The target is signal peptidase I from Chloroflexota.

Target sequence: MLNFQSLIIPFIKNFINILFFRKKYMIFKISEIHSNSMEPNFHEGNYYIVKKNSDTKKIKRFDVLVYFCKIHNLNHIKRVIGLPNEKLLFKGKEFFIDNKFIKTFSISDSIRLEFEIDNNSLFLLSDNLSLFGKSCDSIKNGPIEKENIIGFII

Starting binder sequence: MKLFAVGQFFVTEEGEPIFVLAFVLEDEEGNPDILGVAEFDEKEKEKYEEIFKEFKEEVKEAMKDMSEEERKEFLEQLKKEFAKRIKKVKN

Predicted complex (target, then binder):
Amino acid sequence: MLNFQSLIIPFIKNFINILFFRKKYMIFKISEIHSNSMEPNFHEGNYYIVKKNSDTKKIKRFDVLVYFCKIHNLNHIKRVIGLPNEKLLFKGKEFFIDNKFIKTFSISDSIRLEFEIDNNSLFLLSDNLSLFGKSCDSIKNGPIEKENIIGFII
Amino acid sequence: MKLFAVGQFFVTEEGEPIFVLAFVLEDEEGNPDILGVAEFDEKEKEKYEEIFKEFKEEVKEAMKDMSEEERKEFLEQLKKEFAKRIKKVKN
């Protein structure tokens, strides 16, 4: 019968930080339900390391977040497009933040949408632009409150 | 149940490059859980990957003659041993 301590002790003895850092991280697996929402950058069945959110939070534009979606009662993955206190404008196929042009979106329809992000929220989109406003994103559901953020993909 | 590693290169907010390696045990329902995580610089990447490879091979050898039920019980006990040692290190 194998001695568990003989397996574990060499592993732990040399790497005390293995146990210390475990609580800072989690694993997110892209599930079948939202399998293509982050294509082409993130793929179904793959595992991604998530650094859990902290009070010193320094969420940056274009970070990829995991957050709890109360509508579907499960964790979602999305990209930060808008930050607190920003004014977003989608005009035609162009995207502006505080009247500054940011990029052109490869979407099928010309649109006009405006959002103001309060000081406690983030504006999130799927990377797969075919799901623009169709997935559980901020186009469809508005900005997401920071309290629902679990962490960011490193 | 599956035992594997996930690795990612990460640059901290202070600009410090680190490598993060997570040791994962996934249950039969597909739910992954972290056994442990190492943070290290790139110079130690091969060292940590080899250590995990050796650990994984030892676990596989230990289970080679076990039934599926025995393997499940073994991996659950292994997970408990990691969890027990985590509690001792926290404070």

All structures and binding changes described here are computed predictions, not measurements.

## Variant 1: position 85

Arg85 to Glu changes a second-helix residue lying against target Ile8 and Ile12. The variant is predicted to gain affinity and becomes the incumbent. Glu85 touches target Ile8 and Ile9 and hydrogen bonds to Gln5, a polar contact that may explain the gain.

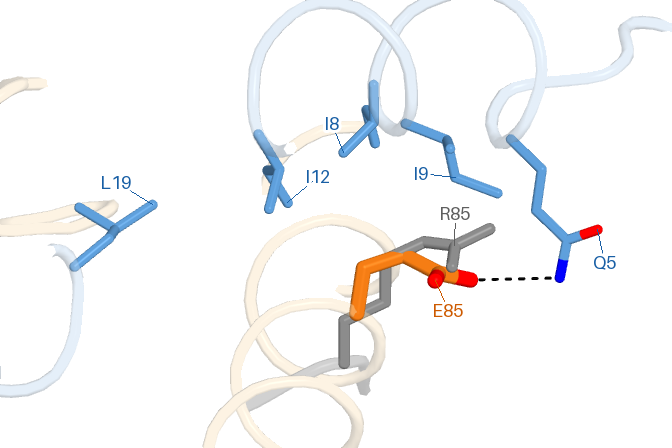
Arg85 to Glu near target Gln5, Ile8, Ile9 and Ile12, with the old side chain gray, the new one orange and target residues blue. Dashes in these pictures mark polar contacts in a single prediction; the discussion ignores those that don't recur across predictions.

## Variant 2: positions 13 and 39

Glu13 to Trp alters a loop residue grazing target Lys57, Lys58 and Lys60. Glu39 to Ile replaces a third-strand residue that contacts target Phe21 and hydrogen bonds to Tyr25. The predicted interface is far worse than the incumbent's. No reliable binding arrangement emerges, so the fault cannot be assigned.

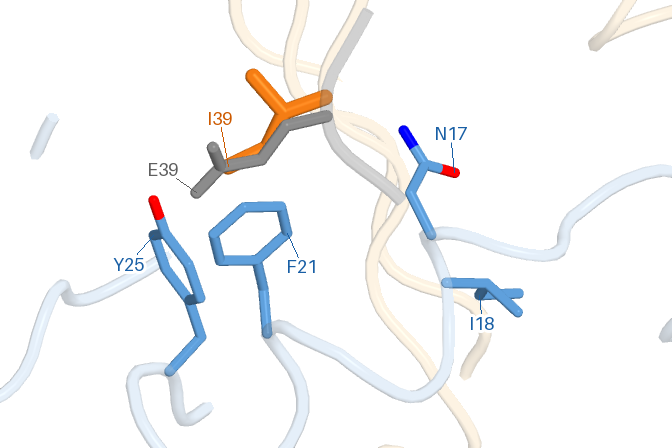
Glu39 to Ile beside target Ile18, Phe21 and Tyr25.

## Variant 3: position 10

Phe10 to Asp removes a first-strand ring resting on target Phe152 and Ile154. The binder is expected to bind more tightly, and the mutation is carried forward. Asp10 still touches Ile154 and forms a salt bridge with target Lys51, which apparently outweighs the lost aromatic contact.

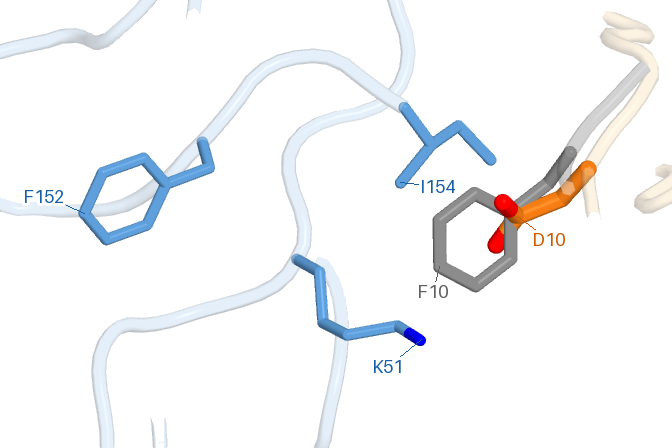
Phe10 to Asp with target Lys51, Phe152 and Ile154.

## Variant 4: position 74

Phe74 to Met changes a second-helix contact with target Phe4. Predicted binding stays about level, and the incumbent stands. Met74 retains Phe4 and reaches target Met1, suggesting that either hydrophobic side chain serves.

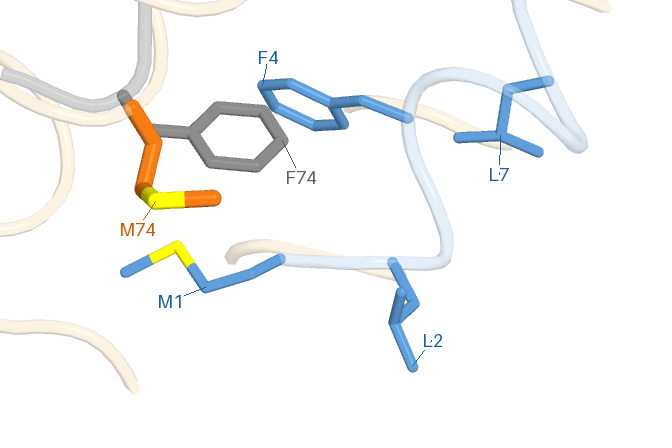
Phe74 to Met near target Met1, Phe4 and Leu7.

## Variant 5: position 55

Phe55 to Ala shortens a first-helix residue that covers target Leu7 and Phe11. Much of the computed affinity is lost, and the variant is discarded. The binder shifts, leaving Ala55 against target Phe15. The ring probably fills space needed to seat the target's helix.

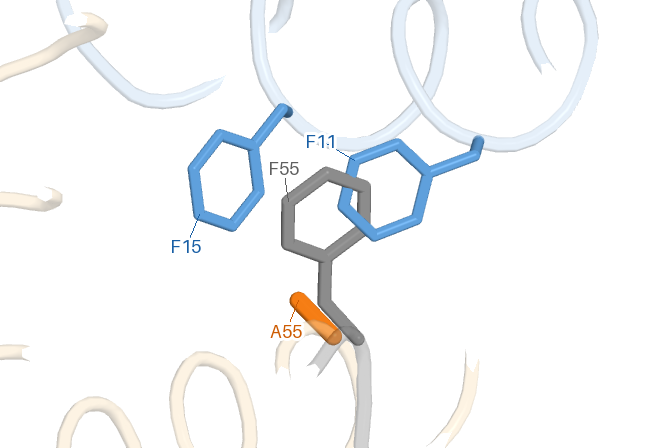
Phe55 to Ala with target Phe11 and Phe15, the old binder superimposed on the new pose.

## Variant 6: position 62

Ala62 to His enlarges a first-helix residue just within reach of target Leu2 and Leu7. The variant is predicted to roughly keep the incumbent's affinity and is not adopted. His62 meets Leu7, but this peripheral contact seems to add little.

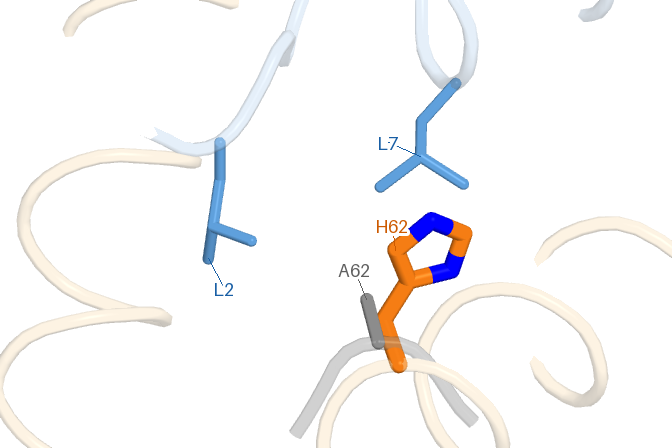
Ala62 to His near target Leu2 and Leu7.

## Variant 7: position 10

Asp10 to Leu replaces the acid that pairs with target Lys51 and touches Ile154. The modelled interface is worse, so Asp10 stays. Leucine loses the salt bridge and only brushes Ile154. As with phenylalanine, hydrophobic bulk seems less useful here than a complementary charge.

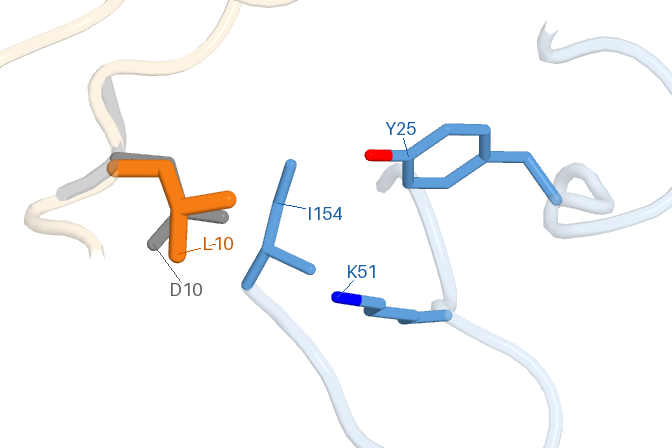
Asp10 to Leu with target Tyr25, Lys51 and Ile154.

## Variant 8: positions 48 and 90

Binder Tyr48 to Val removes a first-helix ring from target Phe15 and Ile18. Lys90 to Leu changes a loop residue hydrogen bonded to the backbone of target Phe20. The binder is expected to bind far less tightly, and neither mutation is kept. Val48 loses Ile18, while Leu90 touches Phe20 without the hydrogen bond. Either loss could be responsible.

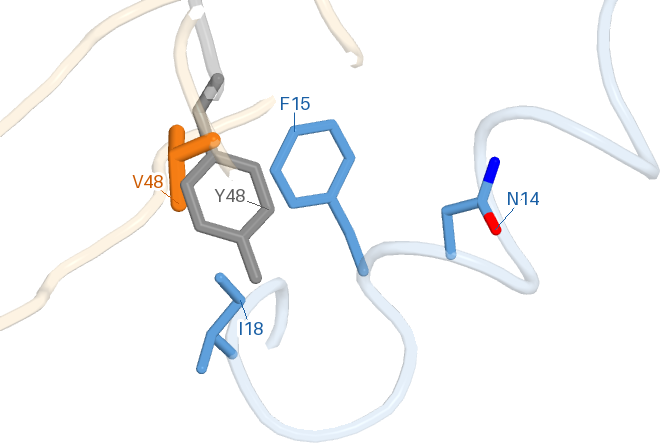
Binder Tyr48 to Val beside target Asn14, Phe15 and Ile18.

## Variant 9: positions 34 and 81

Ile34 to Phe enlarges a third-strand residue among target Arg22, Tyr25, Met26 and Ile27. Glu81 to Asp shortens a second-helix contact with target Phe4. Predicted binding drops, and the incumbent stands. Both residues keep their partners, though binder Gln8 loses its hydrogen bond to the backbone of target Ile154. The contacts do not single out either mutation.

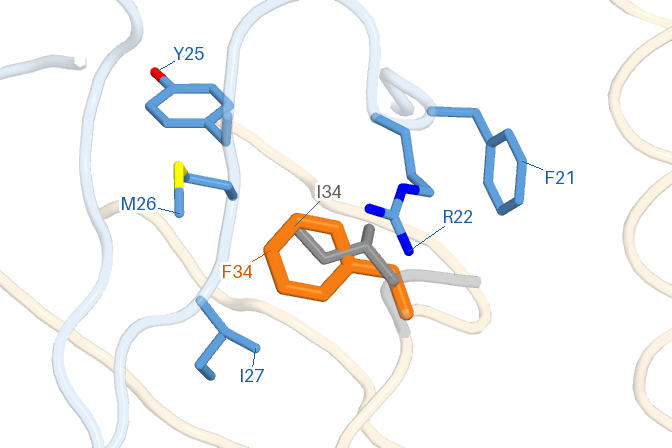
Ile34 to Phe among target Arg22, Tyr25, Met26 and Ile27.

## Variant 10: position 23

Phe23 to Tyr adds a hydroxyl to a second-strand ring set against target Phe11 and Phe15. Computed affinity is lost, so Phe23 stays. Tyr23 contacts target Leu19 instead, and binder Ala38 and Tyr48 lose Phe15. The hydroxyl is probably hard to accommodate in this nonpolar cluster.

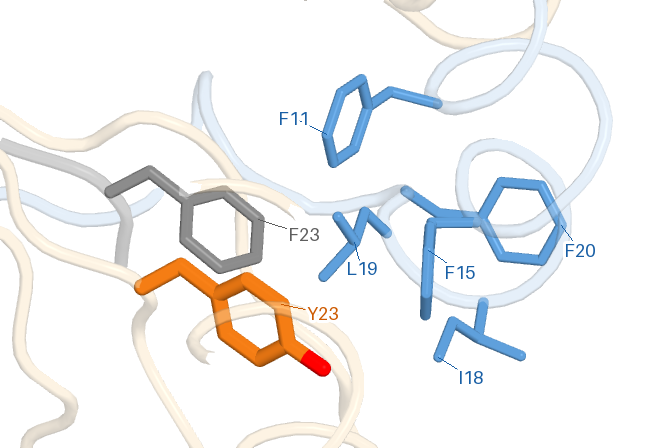
Phe23 to Tyr near target Phe11, Phe15 and Leu19.

## Variant 11: positions 8 and 32

Gln8 to Ala trims a first-strand residue that touches target Tyr48, Ile49 and Ile154 and hydrogen bonds to the backbone of the latter two. Pro32 to Ile changes a third-strand contact with target Ile27. The variant is predicted to gain affinity and becomes the incumbent. Ala8 keeps both isoleucine contacts without the hydrogen bonds, and Ile32 adds target Tyr47. Better nonpolar packing is plausible, but neither mutation can be credited alone.

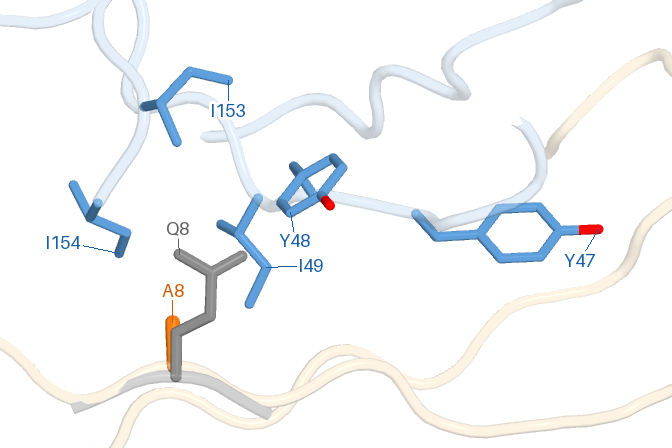
Gln8 to Ala beside target Tyr48, Ile49 and Ile154.

## Variant 12: positions 24 and 34

Val24 to Phe and Ile34 to Trp enlarge two strand residues touching target Ile27, the second also contacting Arg22 and Met26. The predicted interface is worse, and both are dropped. Phe24 adds target Tyr47, Trp34 trades Arg22 for Tyr25, and binder Val6 loses Ile27. The rings may crowd this patch.

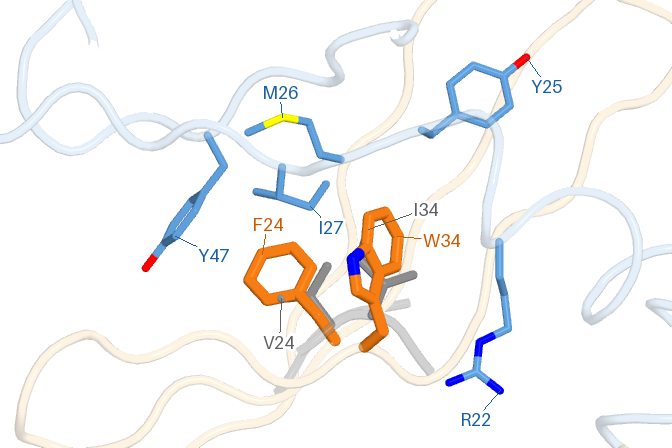
Ile34 to Trp and Val24 to Phe with target Arg22, Tyr25, Met26, Ile27 and Tyr47.

## Variant 13: position 6

Val6 to Met lengthens a first-strand residue nestled among target Ile27, Tyr47 and Ile49. The binder is expected to bind far less tightly, so Val6 stays. Met6 keeps these partners and adds target Tyr48, but binder Phe40 and Tyr48 lose target Ile18. The longer chain may disturb how the sheet sits.

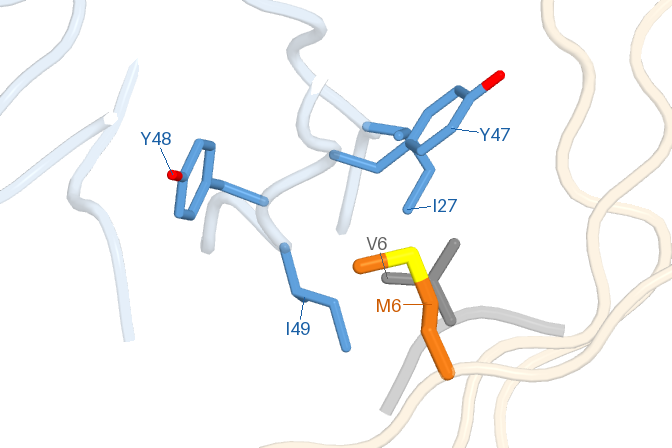
Val6 to Met among target Ile27, Tyr47, Tyr48 and Ile49.

## Variant 14: positions 37 and 55

Val37 to Thr alters a third-strand residue that shares a backbone hydrogen bond with target Phe21 and touches Arg22 and Tyr25. Phe55 to Gln replaces the ring on target Leu7 and Phe11. Predicted binding drops sharply, and neither is kept. Both new residues hydrogen bond to the target backbone, but Thr37 packs only against Tyr25 and Gln55 loses Leu7. Polar contacts appear to be poor substitutes for the lost packing.

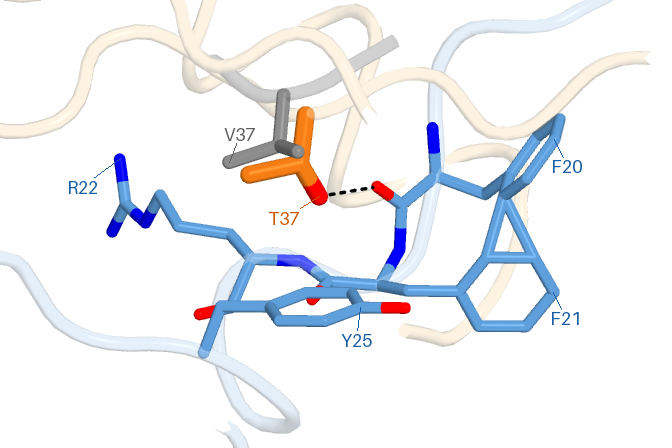
Val37 to Thr beside target Phe21, Arg22 and Tyr25.

## Variant 15: positions 38 and 55

Ala38 to Val enlarges a third-strand contact with target Phe15, and Phe55 to Leu reduces the side chain on target Leu7 and Phe11. Computed affinity falls steeply, and the incumbent stands. Val38 meets target Ile18 instead, Leu55 loses Leu7, and binder Phe23 and Phe52 lose Phe11. This fits a need for the ring at position 55, although Val38 may contribute.

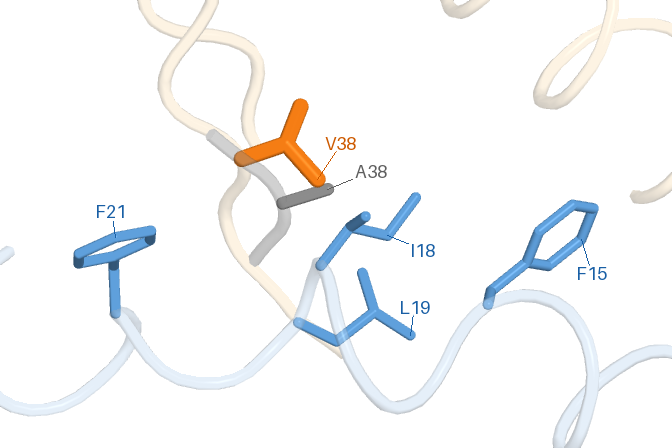
Ala38 to Val near target Phe15 and Ile18.

## Variant 16: positions 8 and 48

Ala8 to Gln restores the original residue beside target Ile49 and Ile154. Binder Tyr48 to Phe removes the hydroxyl from the ring on target Phe15 and Ile18. The variant is predicted to lose much of its affinity and is discarded. Gln8 regains its hydrogen bonds and Phe48 keeps both partners, so the contacts leave the loss unexplained.

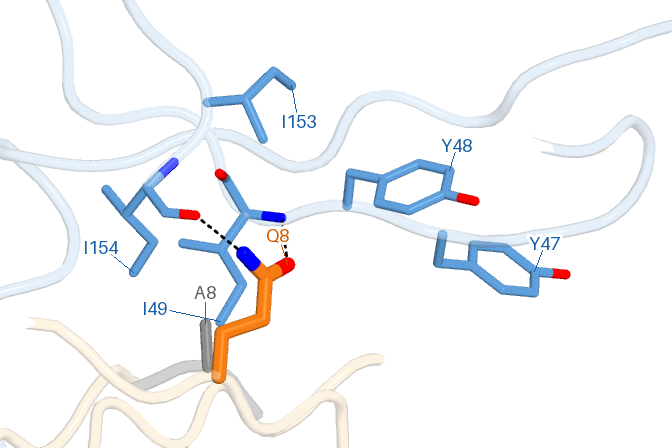
Ala8 to Gln beside target Tyr48, Ile49 and Ile154.

## Variant 17: position 23

Phe23 to Leu puts an aliphatic side chain in place of the ring on target Phe11 and Phe15. The modelled interface is worse, and Phe23 stays. Leu23 reaches only Phe11. Together with the tyrosine variant, this suggests that the site needs a fully nonpolar ring spanning both residues.

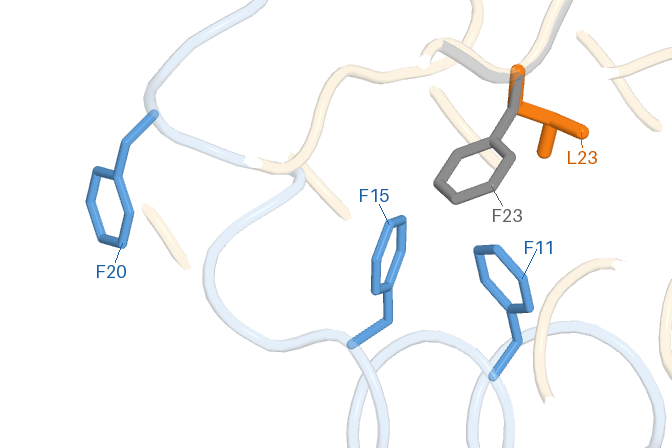
Phe23 to Leu with target Phe11 and Phe15.

## Final design and target preferences

The best design is variant 11, carrying Arg85 to Glu, Phe10 to Asp, Gln8 to Ala and Pro32 to Ile. Its interface is confidently modelled and predicted to be far better than that of the starting binder.

Final sequence: MKLFAVGAFDVTEEGEPIFVLAFVLEDEEGNIDILGVAEFDEKEKEKYEEIFKEFKEEVKEAMKDMSEEERKEFLEQLKKEFAKEIKKVKN

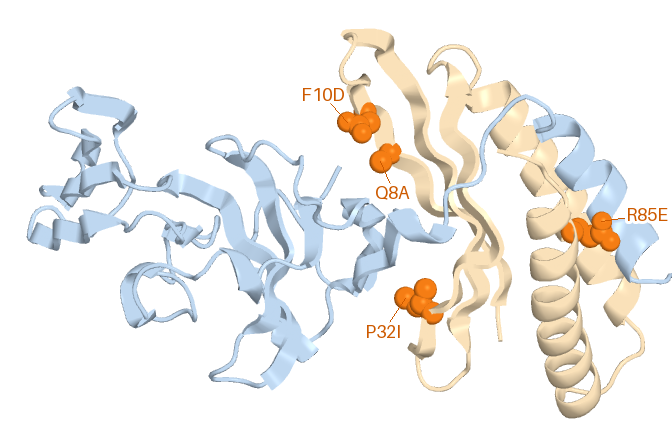
The final complex, with the target pale blue, the binder pale orange and side chains that differ from the start as orange spheres.

The predictions favor a binder that covers two hydrophobic surfaces. On the target's helical stretch, Leu7, Phe11 and Phe15 are best met by phenylalanines at binder positions 23 and 55, while position 74, on target Phe4, accepts Phe or Met. On the target's strands, Ile27, Tyr47 and Ile49 suit compact nonpolar residues. The evidence is clearest for binder Val6, with Ala8, Val24, Ile32 and Ile34 supported only by paired mutations.

Acidic residues are favored where they find a partner: binder Asp10 with target Lys51, and binder Glu85 with target Gln5. Paired mutations also suggest, less firmly, keeping binder Val37, Ala38, Glu39 and Tyr48.

The predictions disfavor shrinking the central rings, adding polar groups to the aromatic cluster, enlarging the residues around target Ile27, and placing a hydrophobe opposite target Lys51. Extra contacts alone do not imply better predicted binding.